Scientist: The target is a DUF370 domain-containing protein from Carboxydothermus: MFLHLGSDVVVPGKEVIGIFDIETFSAKDYGRLLSHFSFKLPVEKIGEEPFKSLVLTNNKIFLTQISSLTLKKRWENLELFYEEEDCR

The starting minibinder is: MSEEELLNKLKDIPVSMIVKKNEKGDYVFTFNYRDENGKIRSRELTLPPEEAEEFFEEFYKIFEEDPEGAIEVIKKLLAKALLQ

Modelled complex:
Amino acid sequence: MFLHLGSDVVVPGKEVIGIFDIETFSAKDYGRLLSHFSFKLPVEKIGEEPFKSLVLTNNKIFLTQISSLTLKKRWENLELFYEEEDCR
Amino acid sequence: MSEEELLNKLKDIPVSMIVKKNEKGDYVFTFNYRDENGKIRSRELTLPPEEAEEFFEEFYKIFEEDPEGAIEVIKKLLAKALLQ
């Protein structure tokens, strides 16, 4: 199942490693966070600044205007649905 | 229950981690997972910057080598929070 990150961008929910509420980070802490990941992974910006969340996946970083709270609720609904997969 | 036993129970369970900072500058981690009874749980853990830096140092180091291995570092933090 897919997590919607804004516009027409989705990622497989299983690939999401973490979500950072970058609105709460100082510019210094955000810069340090981003440099750790962007050195290894491509960064995709979804929409325009300011971004509210950084979504870390196993192969990519997404910056999105969608709040971490909204993404949390979307992710929780995907995981609940996925764990109740109908193949059982 | 030991940390090792709890980690084994979490081995195949999806866990989400959401990280933010509060007004004091502490790091607030929110974990969502399915407990051993199959119920979806949410656990919040607040760490001062020094303790959060220890987690992030391990997390970044593992992530550099194996991004999926970083999930196990997340589960380790969750397990410690659950044993308190």

Every structure and binding outcome here is predicted from a modeled interface, not measured.

Take K20E, Y27R and I40L together. Binder Lys20 lies against target Asp21 and Thr24, Tyr27 against target Phe25, and Ile40 against target Leu80. How does this design bind compared with the start?

Colleague: More weakly, by prediction, so the start remains the current lead. Arg27 keeps Phe25 and forms a salt bridge with target Asp29, but binder Lys21 loses both those partners. Leu40 only grazes Leu80, and Glu20 puts negative charge beside Asp21. Repulsion may contribute, though the mutations can't be separated.

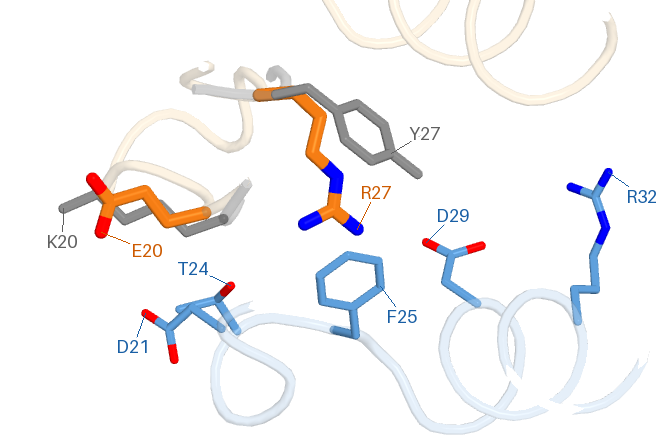
K20E and Y27R near target Asp21, Phe25 and Asp29, with old side chains gray, new ones orange and target residues blue. Throughout, dashed lines are the polar contacts of just the one model drawn; the text goes by what most predictions agree on, which may be fewer bonds.

Scientist: Next come S16N, R34E and F59P. Binder Ser16 touches target Trp75, Arg34 pairs with target Glu83, and Phe59, in the second helix, meets target Ile17, Phe37 and Leu56. Does this retain, exceed or fall short of the current lead's binding?

Colleague: It falls far short in the prediction. Asn16 still touches Trp75, but the salt bridge goes and Pro59 has no lasting target contact. Proline removes an aromatic ring and tends to disrupt helices, making it a plausible but unproven culprit.

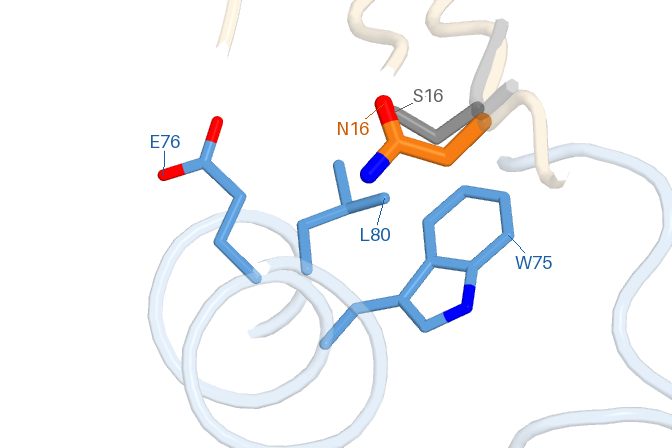
S16N with target Trp75, Glu76 and Leu80.

Scientist: Does I40K alone weaken or strengthen the grip? Ile40, on the binder's third strand, rests on target Leu80.

Colleague: Neither: the predicted grip is essentially unchanged, and Ile40 stays. Lys40 keeps Leu80 and adds a hydrogen bond to the backbone of target Glu76. The position seems tolerant.

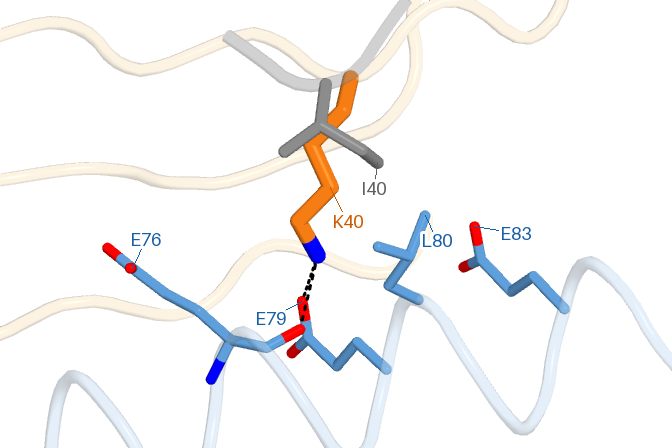
I40K with target Glu76, Glu79, Leu80 and Glu83.

Scientist: How's binding affected by S16V? Ser16 sits on the binder's first strand, against target Trp75.

Colleague: Positively, the model says, and this becomes the current lead. Val16 touches target Ile19 as well as Trp75, and binder Met17 gains a backbone hydrogen bond to target Ile17. Valine is nonpolar and favors strands, so it probably both fills this spot and steadies the pairing between binder and target strands.

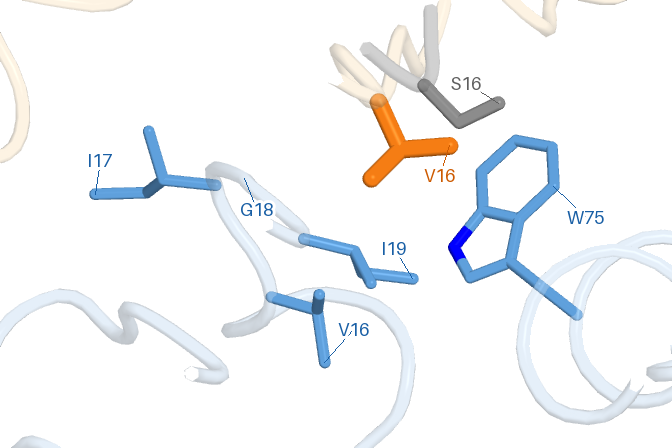
S16V with target Ile17, Ile19 and Trp75.

Scientist: Now M17K, R34N and E64Y. Binder Met17 bonds through its backbone to target Ile17 and Ile19, Arg34 has no persistent partner in this lead, and Glu64 touches target Phe39. How does the design compare?

Colleague: It is predicted to bind far more weakly and is set aside. Lys17 forms a salt bridge with target Glu79, Tyr64 reaches target Phe37, Lys40 and Leu41, and Asn34 brushes target Glu83. But the backbone bond to Ile17 disappears, as does binder Val16's contact with Ile19. Disturbed strand pairing may outweigh the additions.

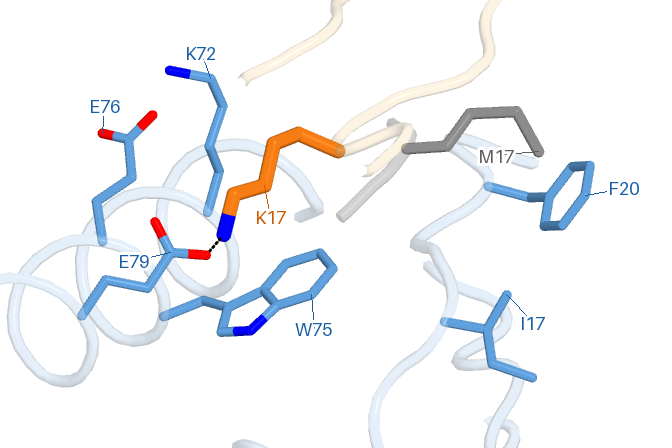
M17K with target Ile17, Phe20, Trp75 and Glu79.

Scientist: Consider I18V, V19L and I40N. Binder Ile18 contacts target Ile19 and Lys72. Val19 touches target Phe20 and makes backbone bonds to target Ile19 and Asp21, while Ile40 now leans on target Glu76. Does binding exceed, match or trail the lead's?

Colleague: It matches in the model, so the lead stands. Val18 and Leu19 preserve those contacts, Leu19 adds target Phe25, and Asn40 bonds to Glu76's backbone. The conservative strand mutations apparently leave the pairing intact.

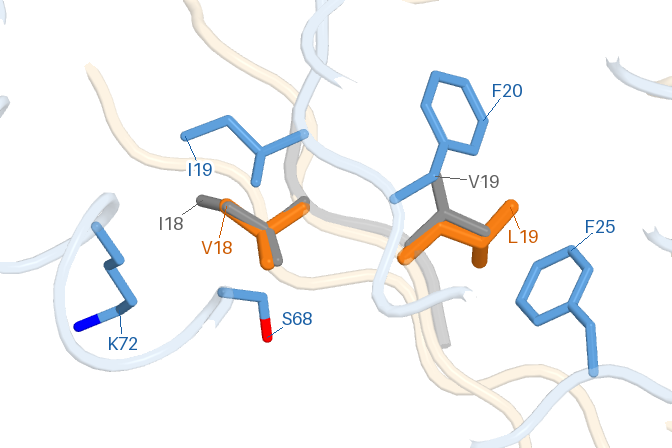
V19L and I18V with target Ile19, Phe20, Phe25 and Lys72.

Scientist: Binder Asn32, on the second strand, hydrogen-bonds to target Glu76 and touches target Lys72 and Trp75. Does N32L loosen or tighten the grip?

Colleague: Neither, as modeled, and it isn't kept. Leu32 gives up the hydrogen bond but lies against the same residues. Either nonpolar contact compensates or that bond contributes little.

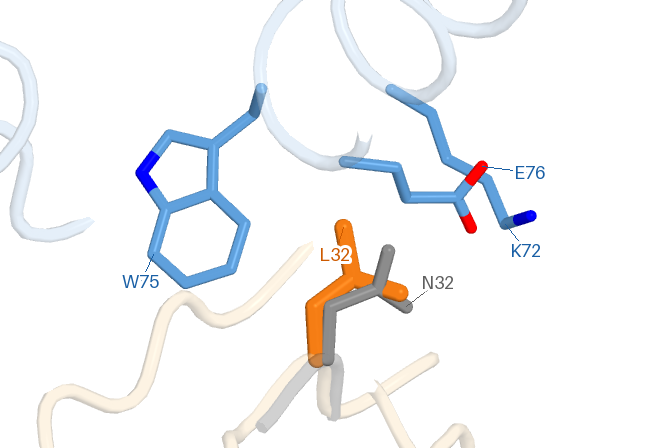
N32L with target Lys72, Trp75 and Glu76.

Scientist: What do K20E, R34M and F59Y do to binding? Binder Lys20 touches target Asp21 and Thr24, Arg34 lacks a regular partner, and Phe59 meets target Ile17, Phe37 and Leu56.

Colleague: They reduce predicted binding. Glu20 again sits near the like charge of Asp21, Met34 finds no partner, and Tyr59 loses Ile17. Repulsion or a hydroxyl in a hydrophobic patch could each be responsible.

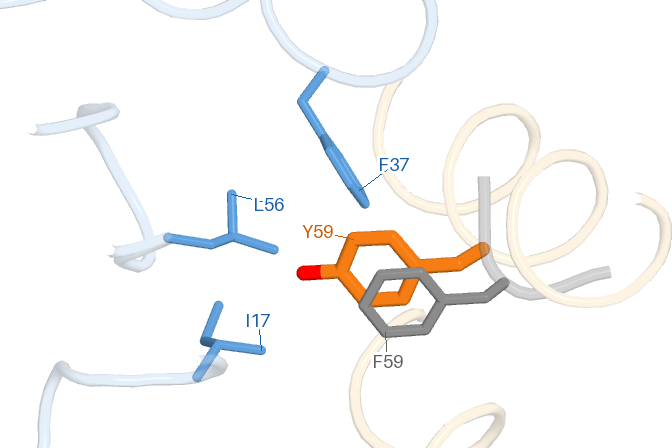
F59Y with target Ile17, Phe37 and Leu56.

Scientist: How does M17Q compare with the current lead? Binder Met17 makes those backbone bonds to target Ile17 and Ile19.

Colleague: Its computed binding is weaker. Gln17 keeps the same bonds, so the contacts don't explain the drop. Since lysine here also appeared in a weaker design, the position may prefer a nonpolar side chain.

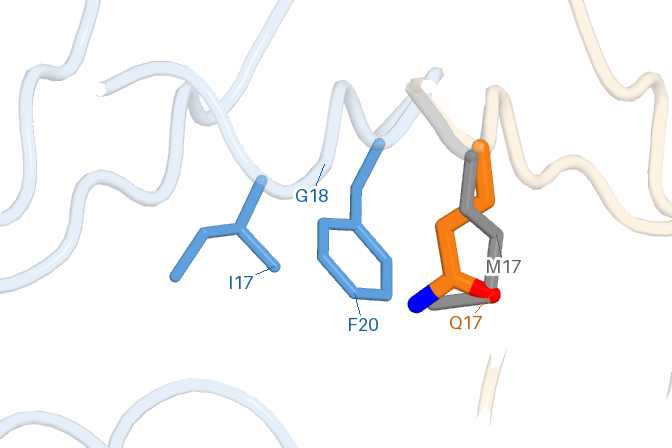
M17Q with target Ile17, Gly18 and Phe20.

Scientist: Glu64, in the binder's second helix, touches target Phe39. Does E64A retain the lead's binding, exceed it or fall short?

Colleague: It retains it in the prediction, and the lead is unchanged. Ala64 touches target Lys40 instead, suggesting that the long acidic side chain is dispensable.

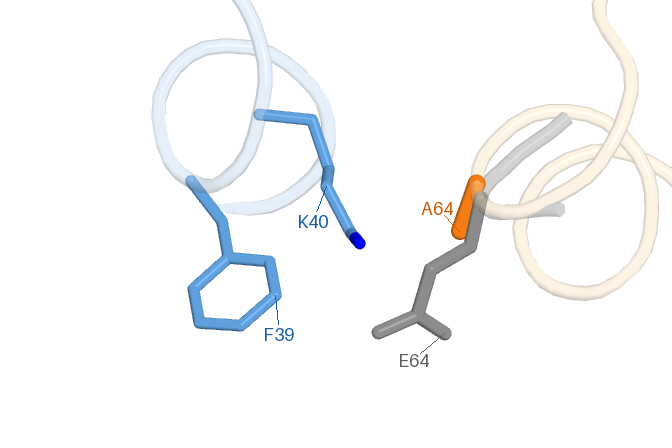
E64A with target Phe39 and Lys40.

Scientist: Ile74, in the binder's third helix, only skims target Ile17. Does I74R strengthen or weaken the grip?

Colleague: It greatly weakens the predicted grip, although Arg74 contacts Ile17 and hydrogen-bonds to the backbone of target Val16 and Ile17. A bulky, charged group is probably costly to bury here, and it may compete with the strand pairing.

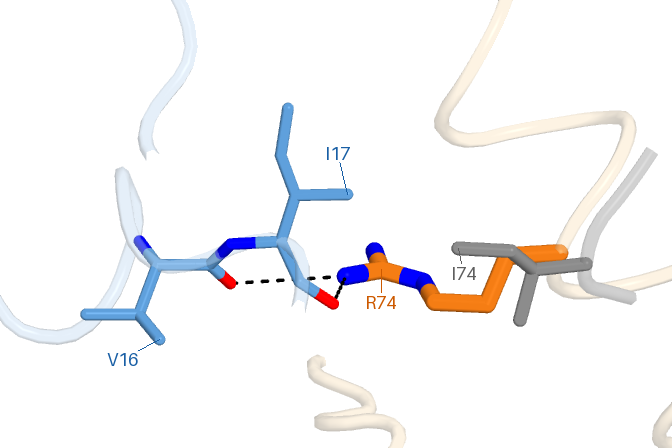
I74R with target Val16 and Ile17.

Scientist: How's binding affected by K20H, where the binder's lysine lies against target Asp21 and Thr24?

Colleague: Hardly at all in the model, so Lys20 stays. His20 keeps the same neighbors. A full positive charge seems unnecessary, whereas both designs with a negative one fared worse.

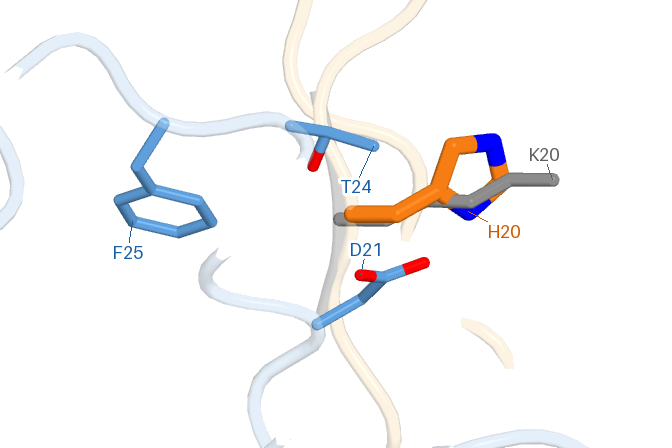
K20H with target Asp21, Thr24 and Phe25.

Scientist: Return to binder Ile74 and its faint contact with target Ile17. How does I74V compare with the lead?

Colleague: It is predicted to bind about as well, and isn't adopted. Val74 also just brushes Ile17. Beside the arginine result, this suggests that staying compact and nonpolar matters more here than reaching the target.

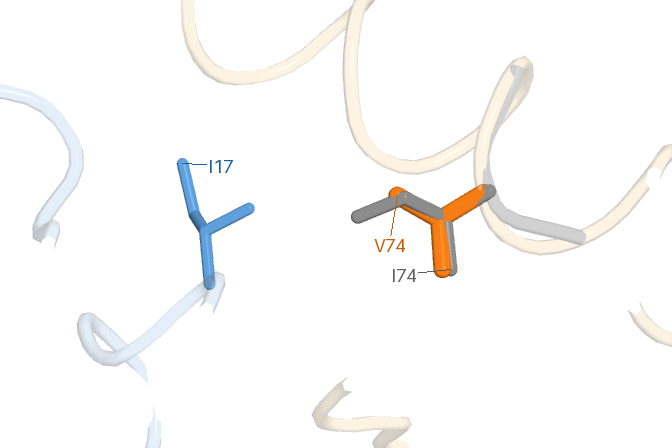
I74V with target Ile17.

Scientist: Take I18V, R34V and P67D. Binder Ile18 touches target Ile19 and Lys72, Arg34 has no stable contact, and Pro67, in the third helix, rests on target Asn58. Does this surpass, equal or trail the lead?

Colleague: It trails in the prediction. Val18 keeps its contacts, Val34 makes none that last, and Asp67 scarcely reaches target Lys40 and Asn58. I18V appeared earlier in a design that held level, so suspicion leans toward the others, perhaps the loss of proline's rigidity.

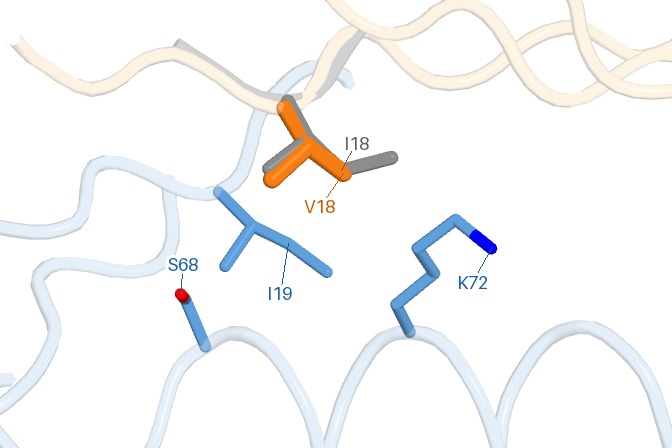
I18V with target Ile19, Ser68 and Lys72.

Scientist: Now P14Q, Y27W and R34I. Binder Pro14 grazes target Trp75, Tyr27 lies on target Phe25, and Arg34 still has no steady partner. Is the grip weaker or stronger?

Colleague: Stronger, by prediction, and this becomes the current lead, with Val16 carried along. Gln14 meets target Lys14 and Trp75, Trp27 spans target Phe25 and Asp29, and Ile34 settles against target Trp75 and Glu79. Fuller coverage of the target's aromatic rings is a likely reason, but no single mutation can take the credit.

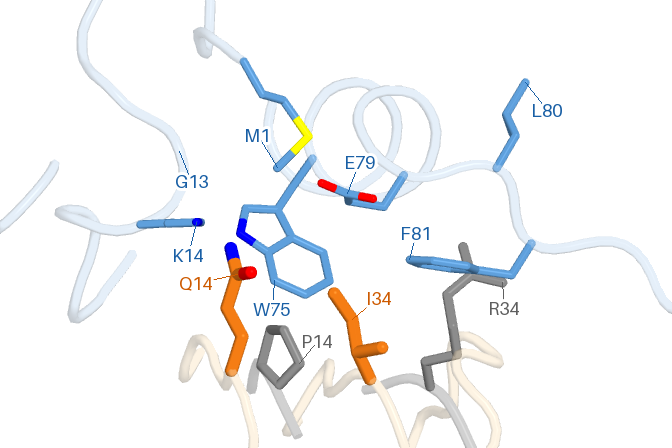
P14Q and R34I with target Lys14, Trp75 and Glu79.

Scientist: What happens to binding with V16S, K39R and S42E? Binder Val16 contacts target Gly18, Ile19 and Trp75, while Lys39 skims target Glu83 and Ser42 skims target Lys72.

Colleague: Predicted binding drops, so the lead holds. Ser16 keeps only Trp75, and binder Met17 loses its backbone bond to target Ile17. Arg39 finds no lasting partner, and Glu42 pairs with Lys72 but sits near the negative target Glu76. Lost packing and repulsion could both contribute.

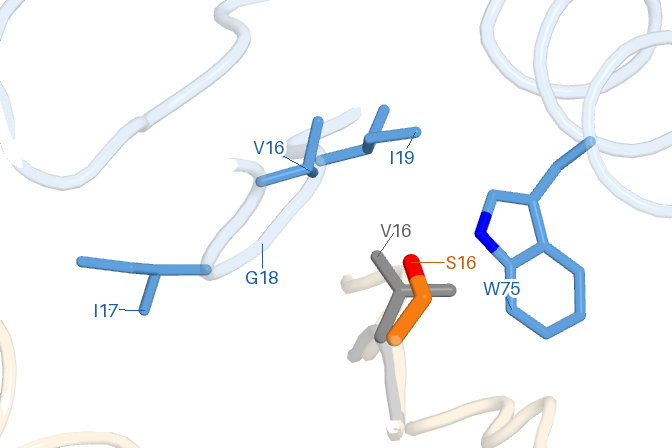
V16S with target Gly18, Ile19 and Trp75.

Scientist: In this lead, binder Asn32 still bonds to target Glu76 and touches target Lys72 and Trp75. How does N32L compare here?

Colleague: Its modeled binding is about the same, and Asn32 stays. Leu32 keeps Lys72 and Trp75 but lets go of Glu76. Again the hydrogen bond looks optional.

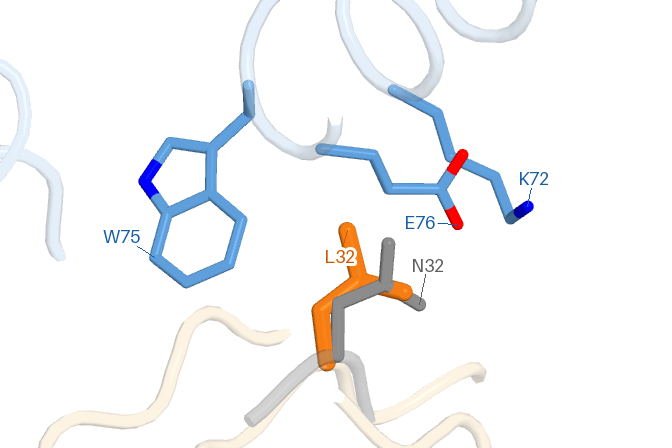
N32L with target Lys72, Trp75 and Glu76.

Scientist: And V16S alone, replacing the binder valine that touches target Gly18, Ile19 and Trp75? Does it retain, exceed or fall short of the lead's binding?

Colleague: It falls short in the prediction. Ser16 touches only Trp75, and binder Met17's backbone bond to target Ile17 is lost again. This mirrors the earlier gain and supports the idea that valine secures the strand pairing.

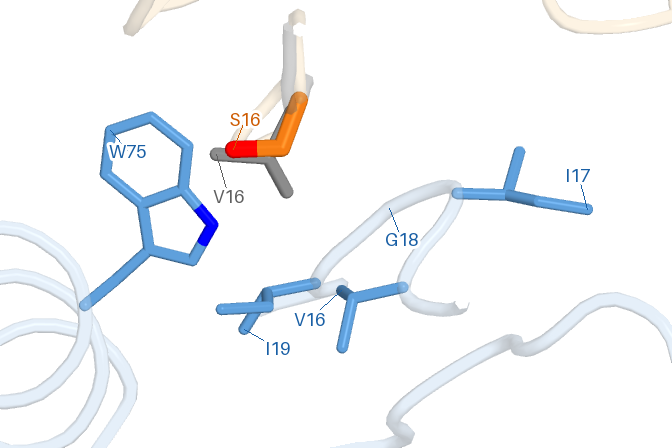
V16S with target Ile17, Gly18, Ile19 and Trp75.

Scientist: Which design is best overall?

Colleague: The one carrying P14Q, S16V, Y27W and R34I. It is predicted to bind far better than the start, with a confidently modeled interface. Its sequence is: MSEEELLNKLKDIQVVMIVKKNEKGDWVFTFNYIDENGKIRSRELTLPPEEAEEFFEEFYKIFEEDPEGAIEVIKKLLAKALLQ

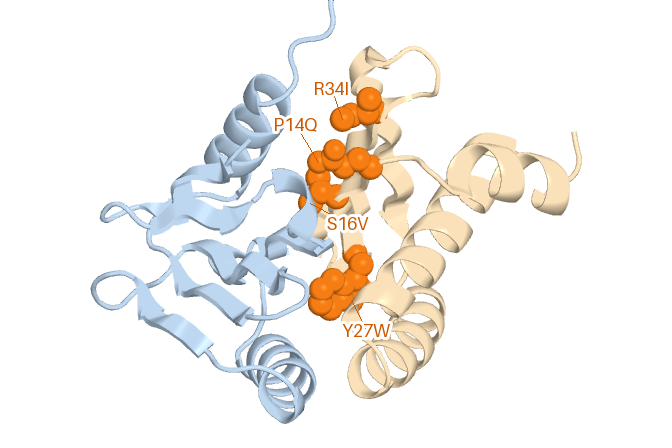
The whole final complex, with the target pale blue, the binder pale orange and side chains that differ from the start as orange spheres.

Scientist: What does this target want from a binder?

Colleague: The predictions favor a strand whose residues 17 and 19 pair through their backbones with target Ile17, Ile19 and Asp21. They favor valine over serine at binder position 16, methionine at 17, and aliphatic side chains at 18 and 19. Binder Gln14 and Ile34 around target Trp75, with Trp27 on target Phe25, are favored as a set. In the helices, binder Phe59, Tyr60 and Phe63 cover the hydrophobic patch around target Phe37 and Leu56, though Tyr60 and Phe63 were never varied, and position 74 suits a compact nonpolar residue. Binder positions 32, 40 and 64 appear forgiving.

The predictions argue against arginine at 74 and glutamine at 17. Less certainly, because they came with other mutations, they argue against lysine at 17, glutamate at 20, proline or tyrosine at 59, and aspartate at 67. In these models, an extra hydrogen bond or salt bridge is worth less than intact strand pairing and well-placed nonpolar contact.